Side-chain changes in a minibinder against a DUF1840 protein

A methionine on a strand of the target, a DUF1840 domain-containing protein from Thiotrichaceae, lies where the first and second helices of a 79-residue minibinder both reach it. All structures and outcomes here come from computer modelling, so they are plausible but untested by experiment.

Target sequence: MMIRFESKTGSTVTMFEKDAEAMLRMMDQSGVIPSAIRGEDIGSALTSLQSHLGTESAAVTEDGSNGEEDDAVDLPTRAYPLIQLLESAAANNESVMWDYNHSPL

Starting binder: SIEGMSFIKHMIRMGRVVAQAKRWSEAGEEGRAEYMVGVYIEFVVDDPNLSPAVKKIILDELYAQFRKQGLDFLVKKFQ

Co-folded model of the target and the binder:
């Protein structure tokens, strides 16, 4: 199932539910869908996300295993579009919402 | 129409927002419900593709759903 993040000005990022839940948890959010974050709260969420991604990436490298399920794209790379959306929203003090991808568009 | 697509977007989102607000209220997390609903209302109010009349229709329905679900604290907060 796909999750869509949307800023108030209409920028969007879509990802698989498992990735979205992981990123929301690393942002110190409840990990529930749907929910939202106000622009003034994004900065700390981004700092937490990027810190956790650094730790998760280091742990994966240290283990020397990508797991047998998937070794294609690492999590920091998959997170990059969301980081860009959140950076822009924070710079403009814009709220962001996320929900299941059932947009009429 | 662009307005019609925006209306449908907000209405689909409303159903899930109300359900999530109900879950948080039942868990004693009213502050989280208020936070999320506040952002949803902001998205509706600030949507440039909606007329004032359509914004009113959406918000009136939101408040009707809150009353129906026993979420009067949200109506009191935002209306």
């Amino acid at each position: 199932m796909m999750i869509r993040f949307e800023s108030k000005t209409g920028s969007t990022v879509t990802m698989f539910e498992k990735d979205a839940e992981a990123m929301l948890r690393m942002m110190d959010q409840s990990g529930v869908i749907p929910s939202a974050i106000r622009g003034e709260d994004i900065g700390s969420a981004l700092t937490s996300l990027q810190s956790h991604l650094g730790t998760e990436s280091a742990a994966v490298t240290e283990d020397g295993s990508n797991g047998e399920e998937d070794d294609a794209v690492d999590l920091p790379t998959r997170a990059y579009p969301l980081i860009q959306l959140l950076e822009s929203a924070a710079a403009n003090n814009e709220s962001v919402m996320w929900d299941y991808n059932h947009s009429p568009l | 129409s662009i307005e019609g697509m925006s209306f449908i977007k907000h209405m689909i989102r409303m159903g899930r927002v109300v359900a999530q607000a109900k879950r948080w209220s039942e868990a004693g997390e009213e502050g989280r419900a208020e936070y999320m609903v506040g952002v949803y209302i902001e998205f509706v109010v600030d949507d440039p593709n909606l007329s004032p009349a359509v914004k009113k229709i959406i918000l009136d329905e939101l408040y009707a759903q809150f009353r129906k679900q026993g979420l009067d604290f949200l109506v009191k907060k935002f209306q």

That methionine is Met97. The binder's helix 2 covers it and extends to the target's Lys8 and Arg38, while helix 1 meets the target's Glu6, Val32, Pro34 and Asp99. Each round changes the template, meaning the best binder so far.

Round 1 combines Y40F, E42L and F43M on helix 2, and predicted affinity is far lower. In the template, Tyr40 and Phe43 rest against target Met97, and Glu42 forms a salt bridge with target Lys8. The variant cannot be placed reliably, and the effects of losing a hydroxyl, a charge and a ring cannot be separated.

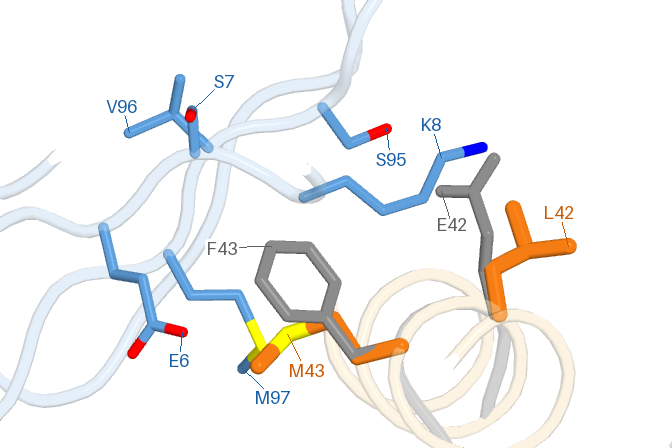
F43M and E42L overlaid on the template's pose near target Lys8, Ser95 and Met97, with old side chains gray, new ones orange and target residues blue. Only one of the repeated predictions is pictured each time, with dashes for its possible hydrogen bonds; the description keeps to bonds found in a majority of the models.

In round 2, M36A on helix 2 is computed to be unfavorable. Binder Met36 lies against target Ser35, which alanine hardly reaches, so side-chain length probably helps here. Binder Arg16 also loses its hydrogen bond to target His102.

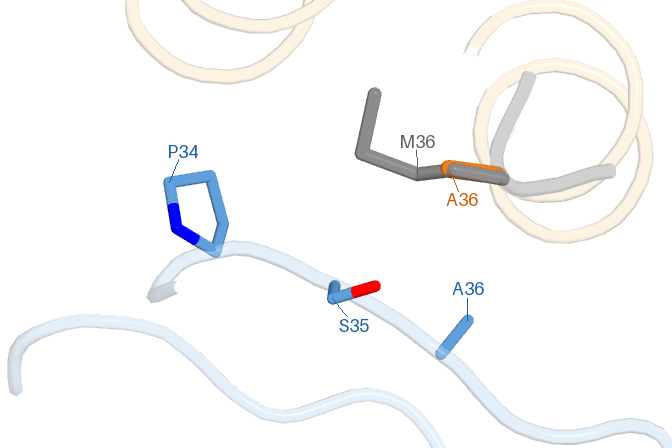
M36A beside target Pro34, Ser35 and Ala36.

With W24H, M36W and D46Y in round 3, predicted affinity decreases sharply. Binder Trp36 reaches more of the target, including Pro34 and Met97, but His24 gives up the contact with target Val32, and Tyr46 touches target Lys8 without the aspartate's salt bridge. Those losses may outweigh the added packing, or the tryptophan may itself fit poorly.

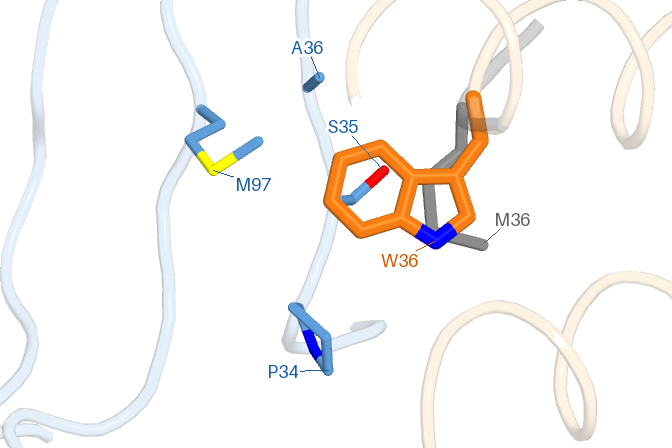
M36W among target Pro34, Ser35, Ala36 and Met97.

Round 4 pairs K9Y with F43L and is computed to be strongly unfavorable. Binder Lys9 had a salt bridge to target Glu6, and Phe43 spanned the target from Glu6 to Lys8 and from Ser95 to Met97. No dependable binding geometry emerges, and either the lost charge or the lost ring could be responsible.

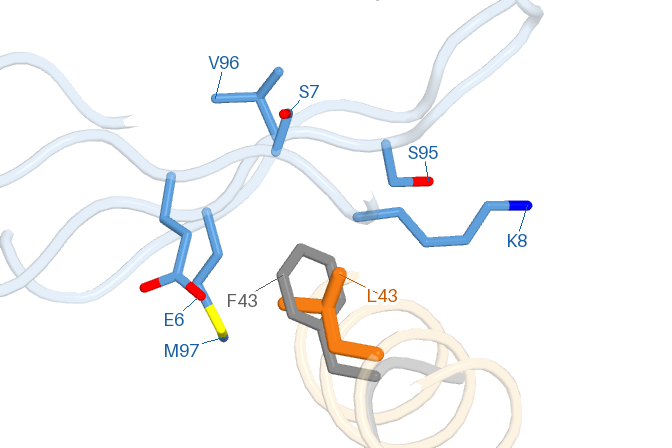
F43L with target Glu6 to Lys8 and Ser95 to Met97.

Round 5 puts Q20P into helix 1, and predicted affinity is much lower. Binder Gln20 sat against target Val32 and Pro34, whereas the variant's placement is uncertain. Proline lacks the backbone hydrogen that a helix needs and probably distorts this one.

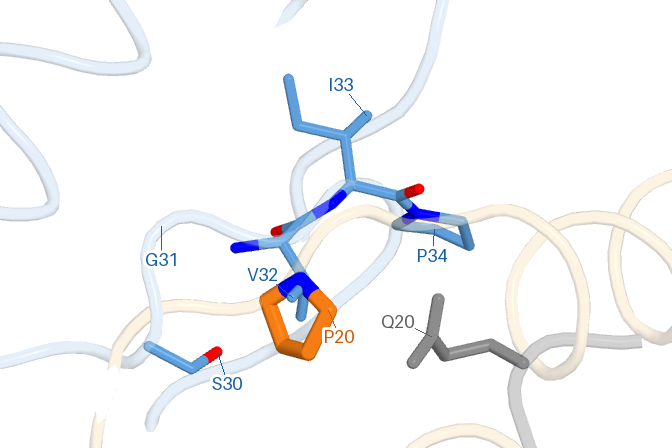
Q20P overlaid on the template's pose near target Val32, Ile33 and Pro34.

Y35F, on helix 2, brings a large decrease in predicted affinity in round 6. The ring still contacts target Ile37 and Arg38, but the hydrogen bonds to the target's Asp41 and Arg38 backbone disappear. Contacts shift elsewhere too, yet only a hydroxyl has been removed, which suggests that it helps hold the binder in position.

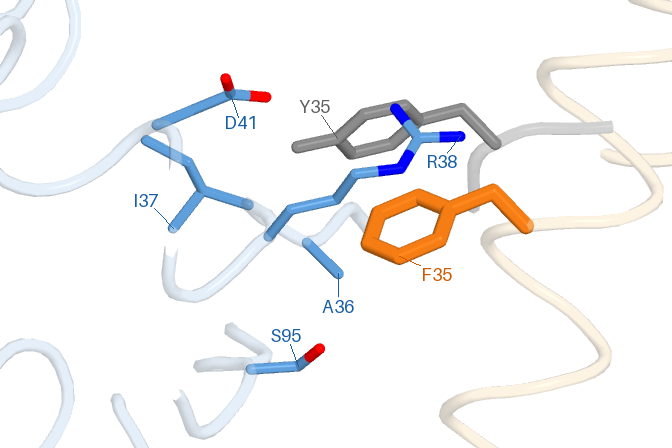
Y35F beside target Ile37, Arg38 and Asp41.

Round 7 introduces K9N, Y35V and E42T, and predicted affinity is far lower. Binder Asn9 trades the salt bridge to target Glu6 for a hydrogen bond to target Ser103. Val35 merely touches target Arg38, and Thr42 loses target Lys8 and Ser95. The shorter side chains seem unable to reach the old polar partners.

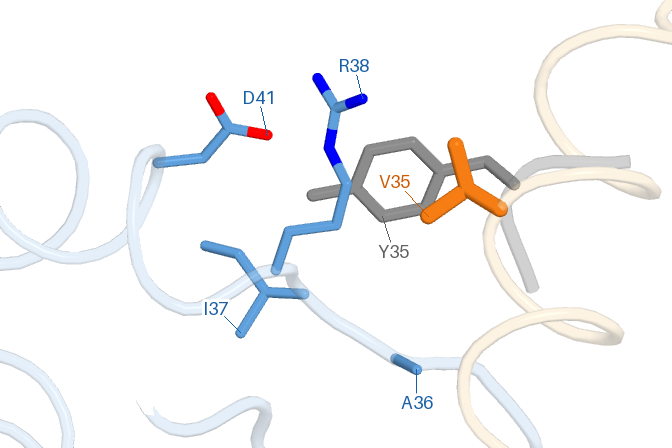
Y35V with target Ile37, Arg38 and Asp41.

E42F alone, in round 8, is computed to be highly unfavorable. Binder Glu42 pairs with target Lys8 and hydrogen-bonds to target Ser95, and phenylalanine can form neither bond. The variant finds no convincing fit, which suggests that this spot prefers an acid to a hydrophobic ring.

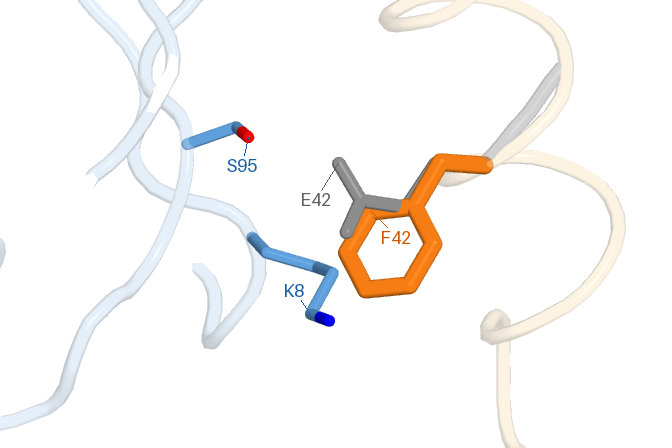
E42F overlaid on the template's pose near target Lys8 and Ser95.

Round 9 makes D46P, and predicted affinity decreases steeply. Proline still touches target Lys8, but the salt bridges to it from binder positions 46 and 42 are both gone. Besides removing a charge, proline may disturb helix 2 enough to displace the neighboring acid.

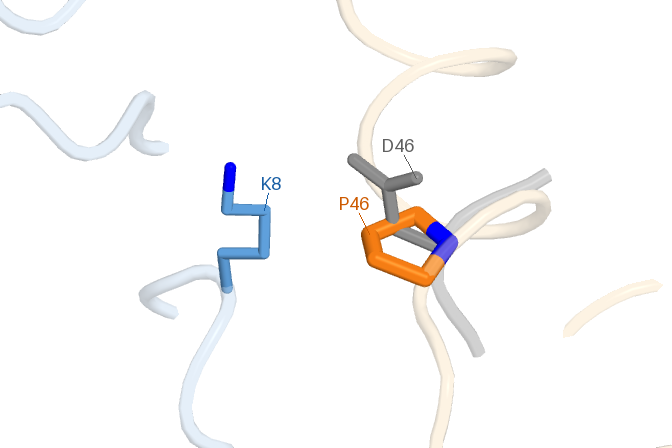
D46P next to target Lys8.

For M5R, I12V and Y35S in round 10, predicted affinity is much lower. Binder Arg5 loses the methionine's contact with target Leu105, and Val12 loses a marginal one with target His102. Ser35 only grazes target Arg38 and makes none of the tyrosine's hydrogen bonds. Round 6 makes that a likely contributor, though it is not isolated here.

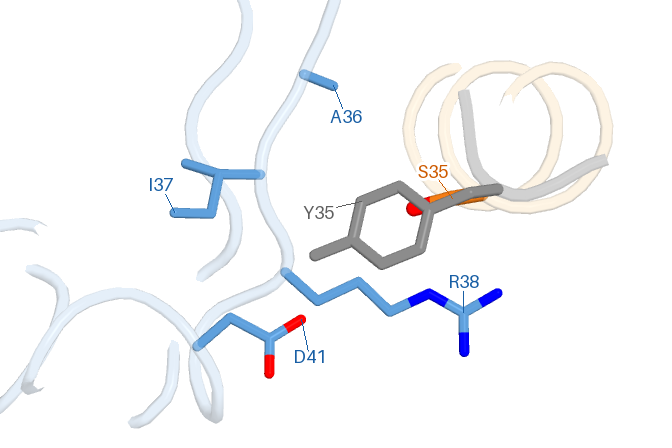
Y35S near target Ile37, Arg38 and Asp41.

Round 11 pairs W24F with R32E, and predicted affinity increases. On helix 1, Phe24 keeps the contact with target Val32 using a smaller ring. On helix 2, Arg32 only brushed target Ser30, and Glu32 has no lasting partner. Binder Tyr35 gains packing against target Asp41, but neither change can be credited alone. Both enter the template.

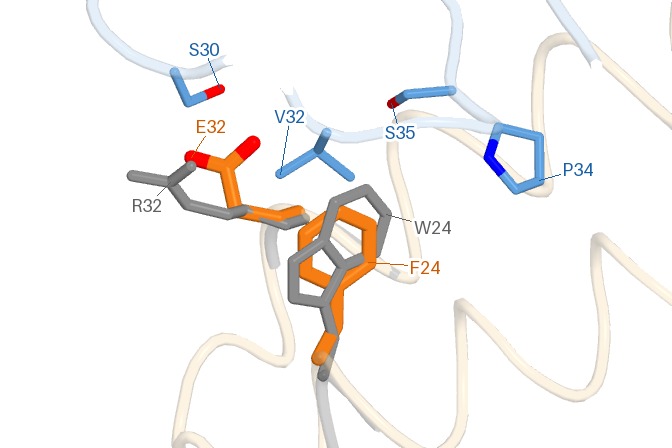
W24F and R32E with target Ser30, Val32, Pro34 and Ser35.

I12A, on helix 1, is computed to be favorable in round 12. Binder Ile12 scarcely reached target His102, and alanine makes no stable contact. Binder Arg16 loses its hydrogen bond to the backbone of target Tyr100, and Tyr35 loses its new packing, so the contacts do not explain the gain. Ala12 is carried forward.

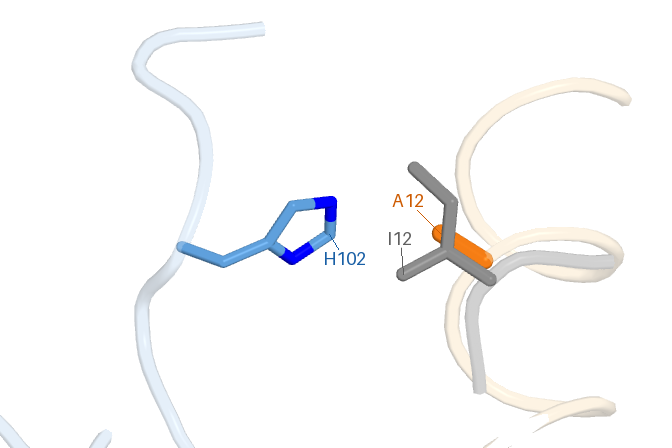
I12A near target His102.

Round 13 combines R16Q, Y35H and F43L, and predicted affinity decreases greatly. These changes remove the charge that pairs with target Asp99, the hydroxyl that bonds to target Asp41 and the ring beside target Met97. The variant has no reliable placement, and any of them could be the cause.

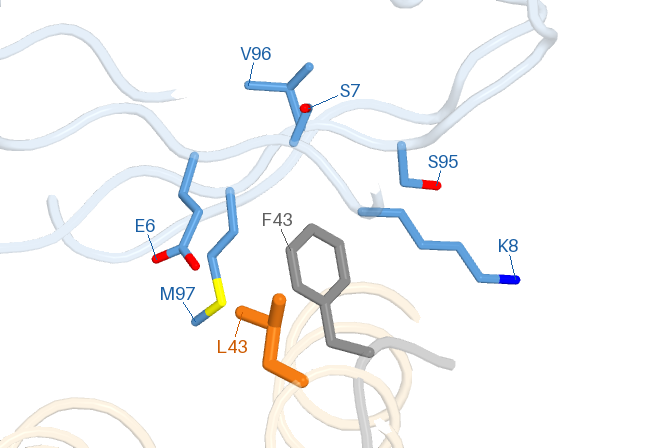
F43L among target Glu6, Lys8, Ser95 and Met97.

With E29D, Y40R and A64S in round 14, predicted affinity is higher. Binder positions 29, in a loop, and 64, in helix 3, make no persistent target contact before or after. Arg40 lies against target Met97 as tyrosine did, probably through its aliphatic stem. Binder Arg13 leaves that methionine and nears the like charge of target Arg4, so the contacts offer no clear reason for the gain. All three changes join the template.

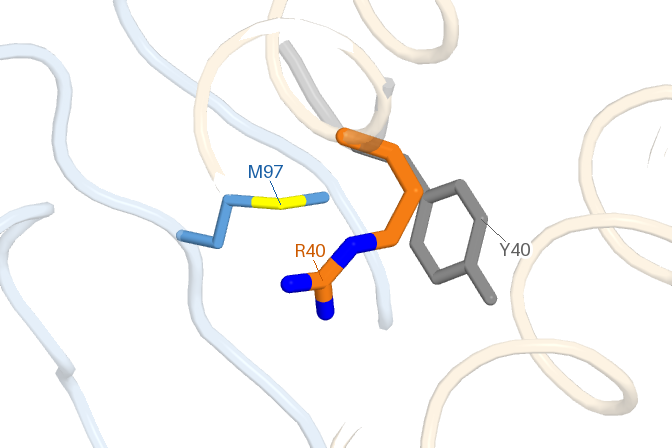
Y40R beside target Met97.

Round 15, with F24Y and E42R, is computed to be very unfavorable. Binder Tyr24 adds a hydroxyl to the ring that met target Val32, and Arg42 puts a positive charge where glutamate paired with target Lys8. Repulsion is a plausible cause, but the variant's geometry is uncertain and the tyrosine may contribute.

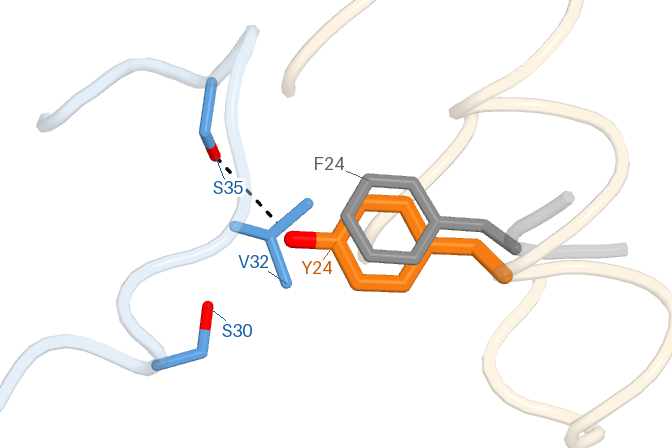
F24Y near target Ser30, Val32 and Ser35.

Round 16 makes V17L on helix 1, and predicted affinity is lower. Valine skims target Met97, and leucine adds only a faint contact with target Pro34, while binder Arg16 loses its packing against target Tyr100. The larger side chain may nudge its neighbor out of place.

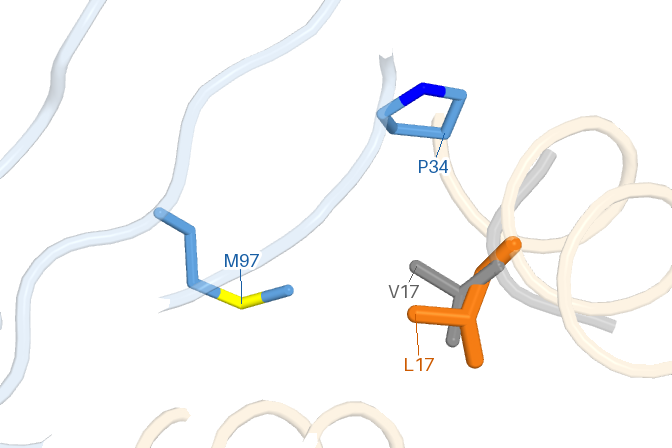
V17L with target Pro34 and Met97.

The best design overall is the template from round 14, carrying I12A, W24F, E29D, R32E, Y40R and A64S. Its predicted affinity is far higher than the starting binder's, and its interface is modelled with confidence.

Final binder: SIEGMSFIKHMARMGRVVAQAKRFSEAGDEGEAEYMVGVRIEFVVDDPNLSPAVKKIILDELYSQFRKQGLDFLVKKFQ

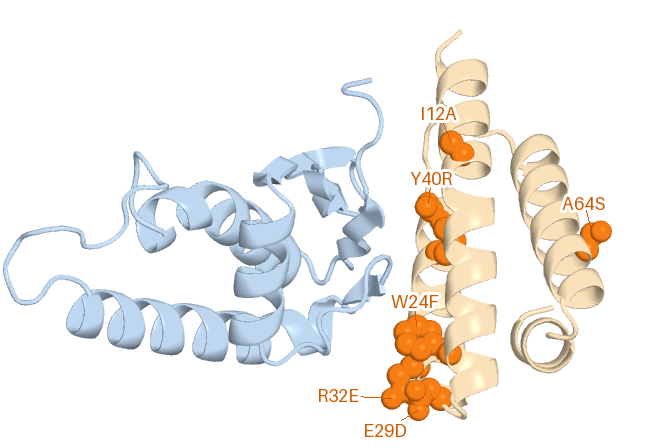
The final complex, with the target pale blue, the binder pale orange and side chains that differ from the start as orange spheres.

Against this target, the predictions favor a binder that keeps its polar anchors on helix 2. The clearest are a tyrosine at 35, bonding to the target's Asp41 and Arg38 backbone, and a glutamate at 42, facing target Lys8 and Ser95. Binder Asp46 also pairs with that lysine, and Phe43 covers the patch beside target Met97. On helix 1, Lys9 and Arg13 pair with target Glu6, Arg16 pairs with target Asp99, and Gln20 bonds to the target backbone at Ile33 and Pro34. Support for these further positions is less direct, since it comes from combined changes, from prolines or, for Arg13, from contacts alone.

Around these anchors, the predictions favor binder methionine over alanine at 36, alanine over isoleucine at 12 and valine over leucine at 17, and they accept phenylalanine at 24 and arginine at 40. They argue against prolines in the contacting helices, removing the Tyr35 hydroxyl, and replacing the acids near target Lys8 with neutral or positive side chains.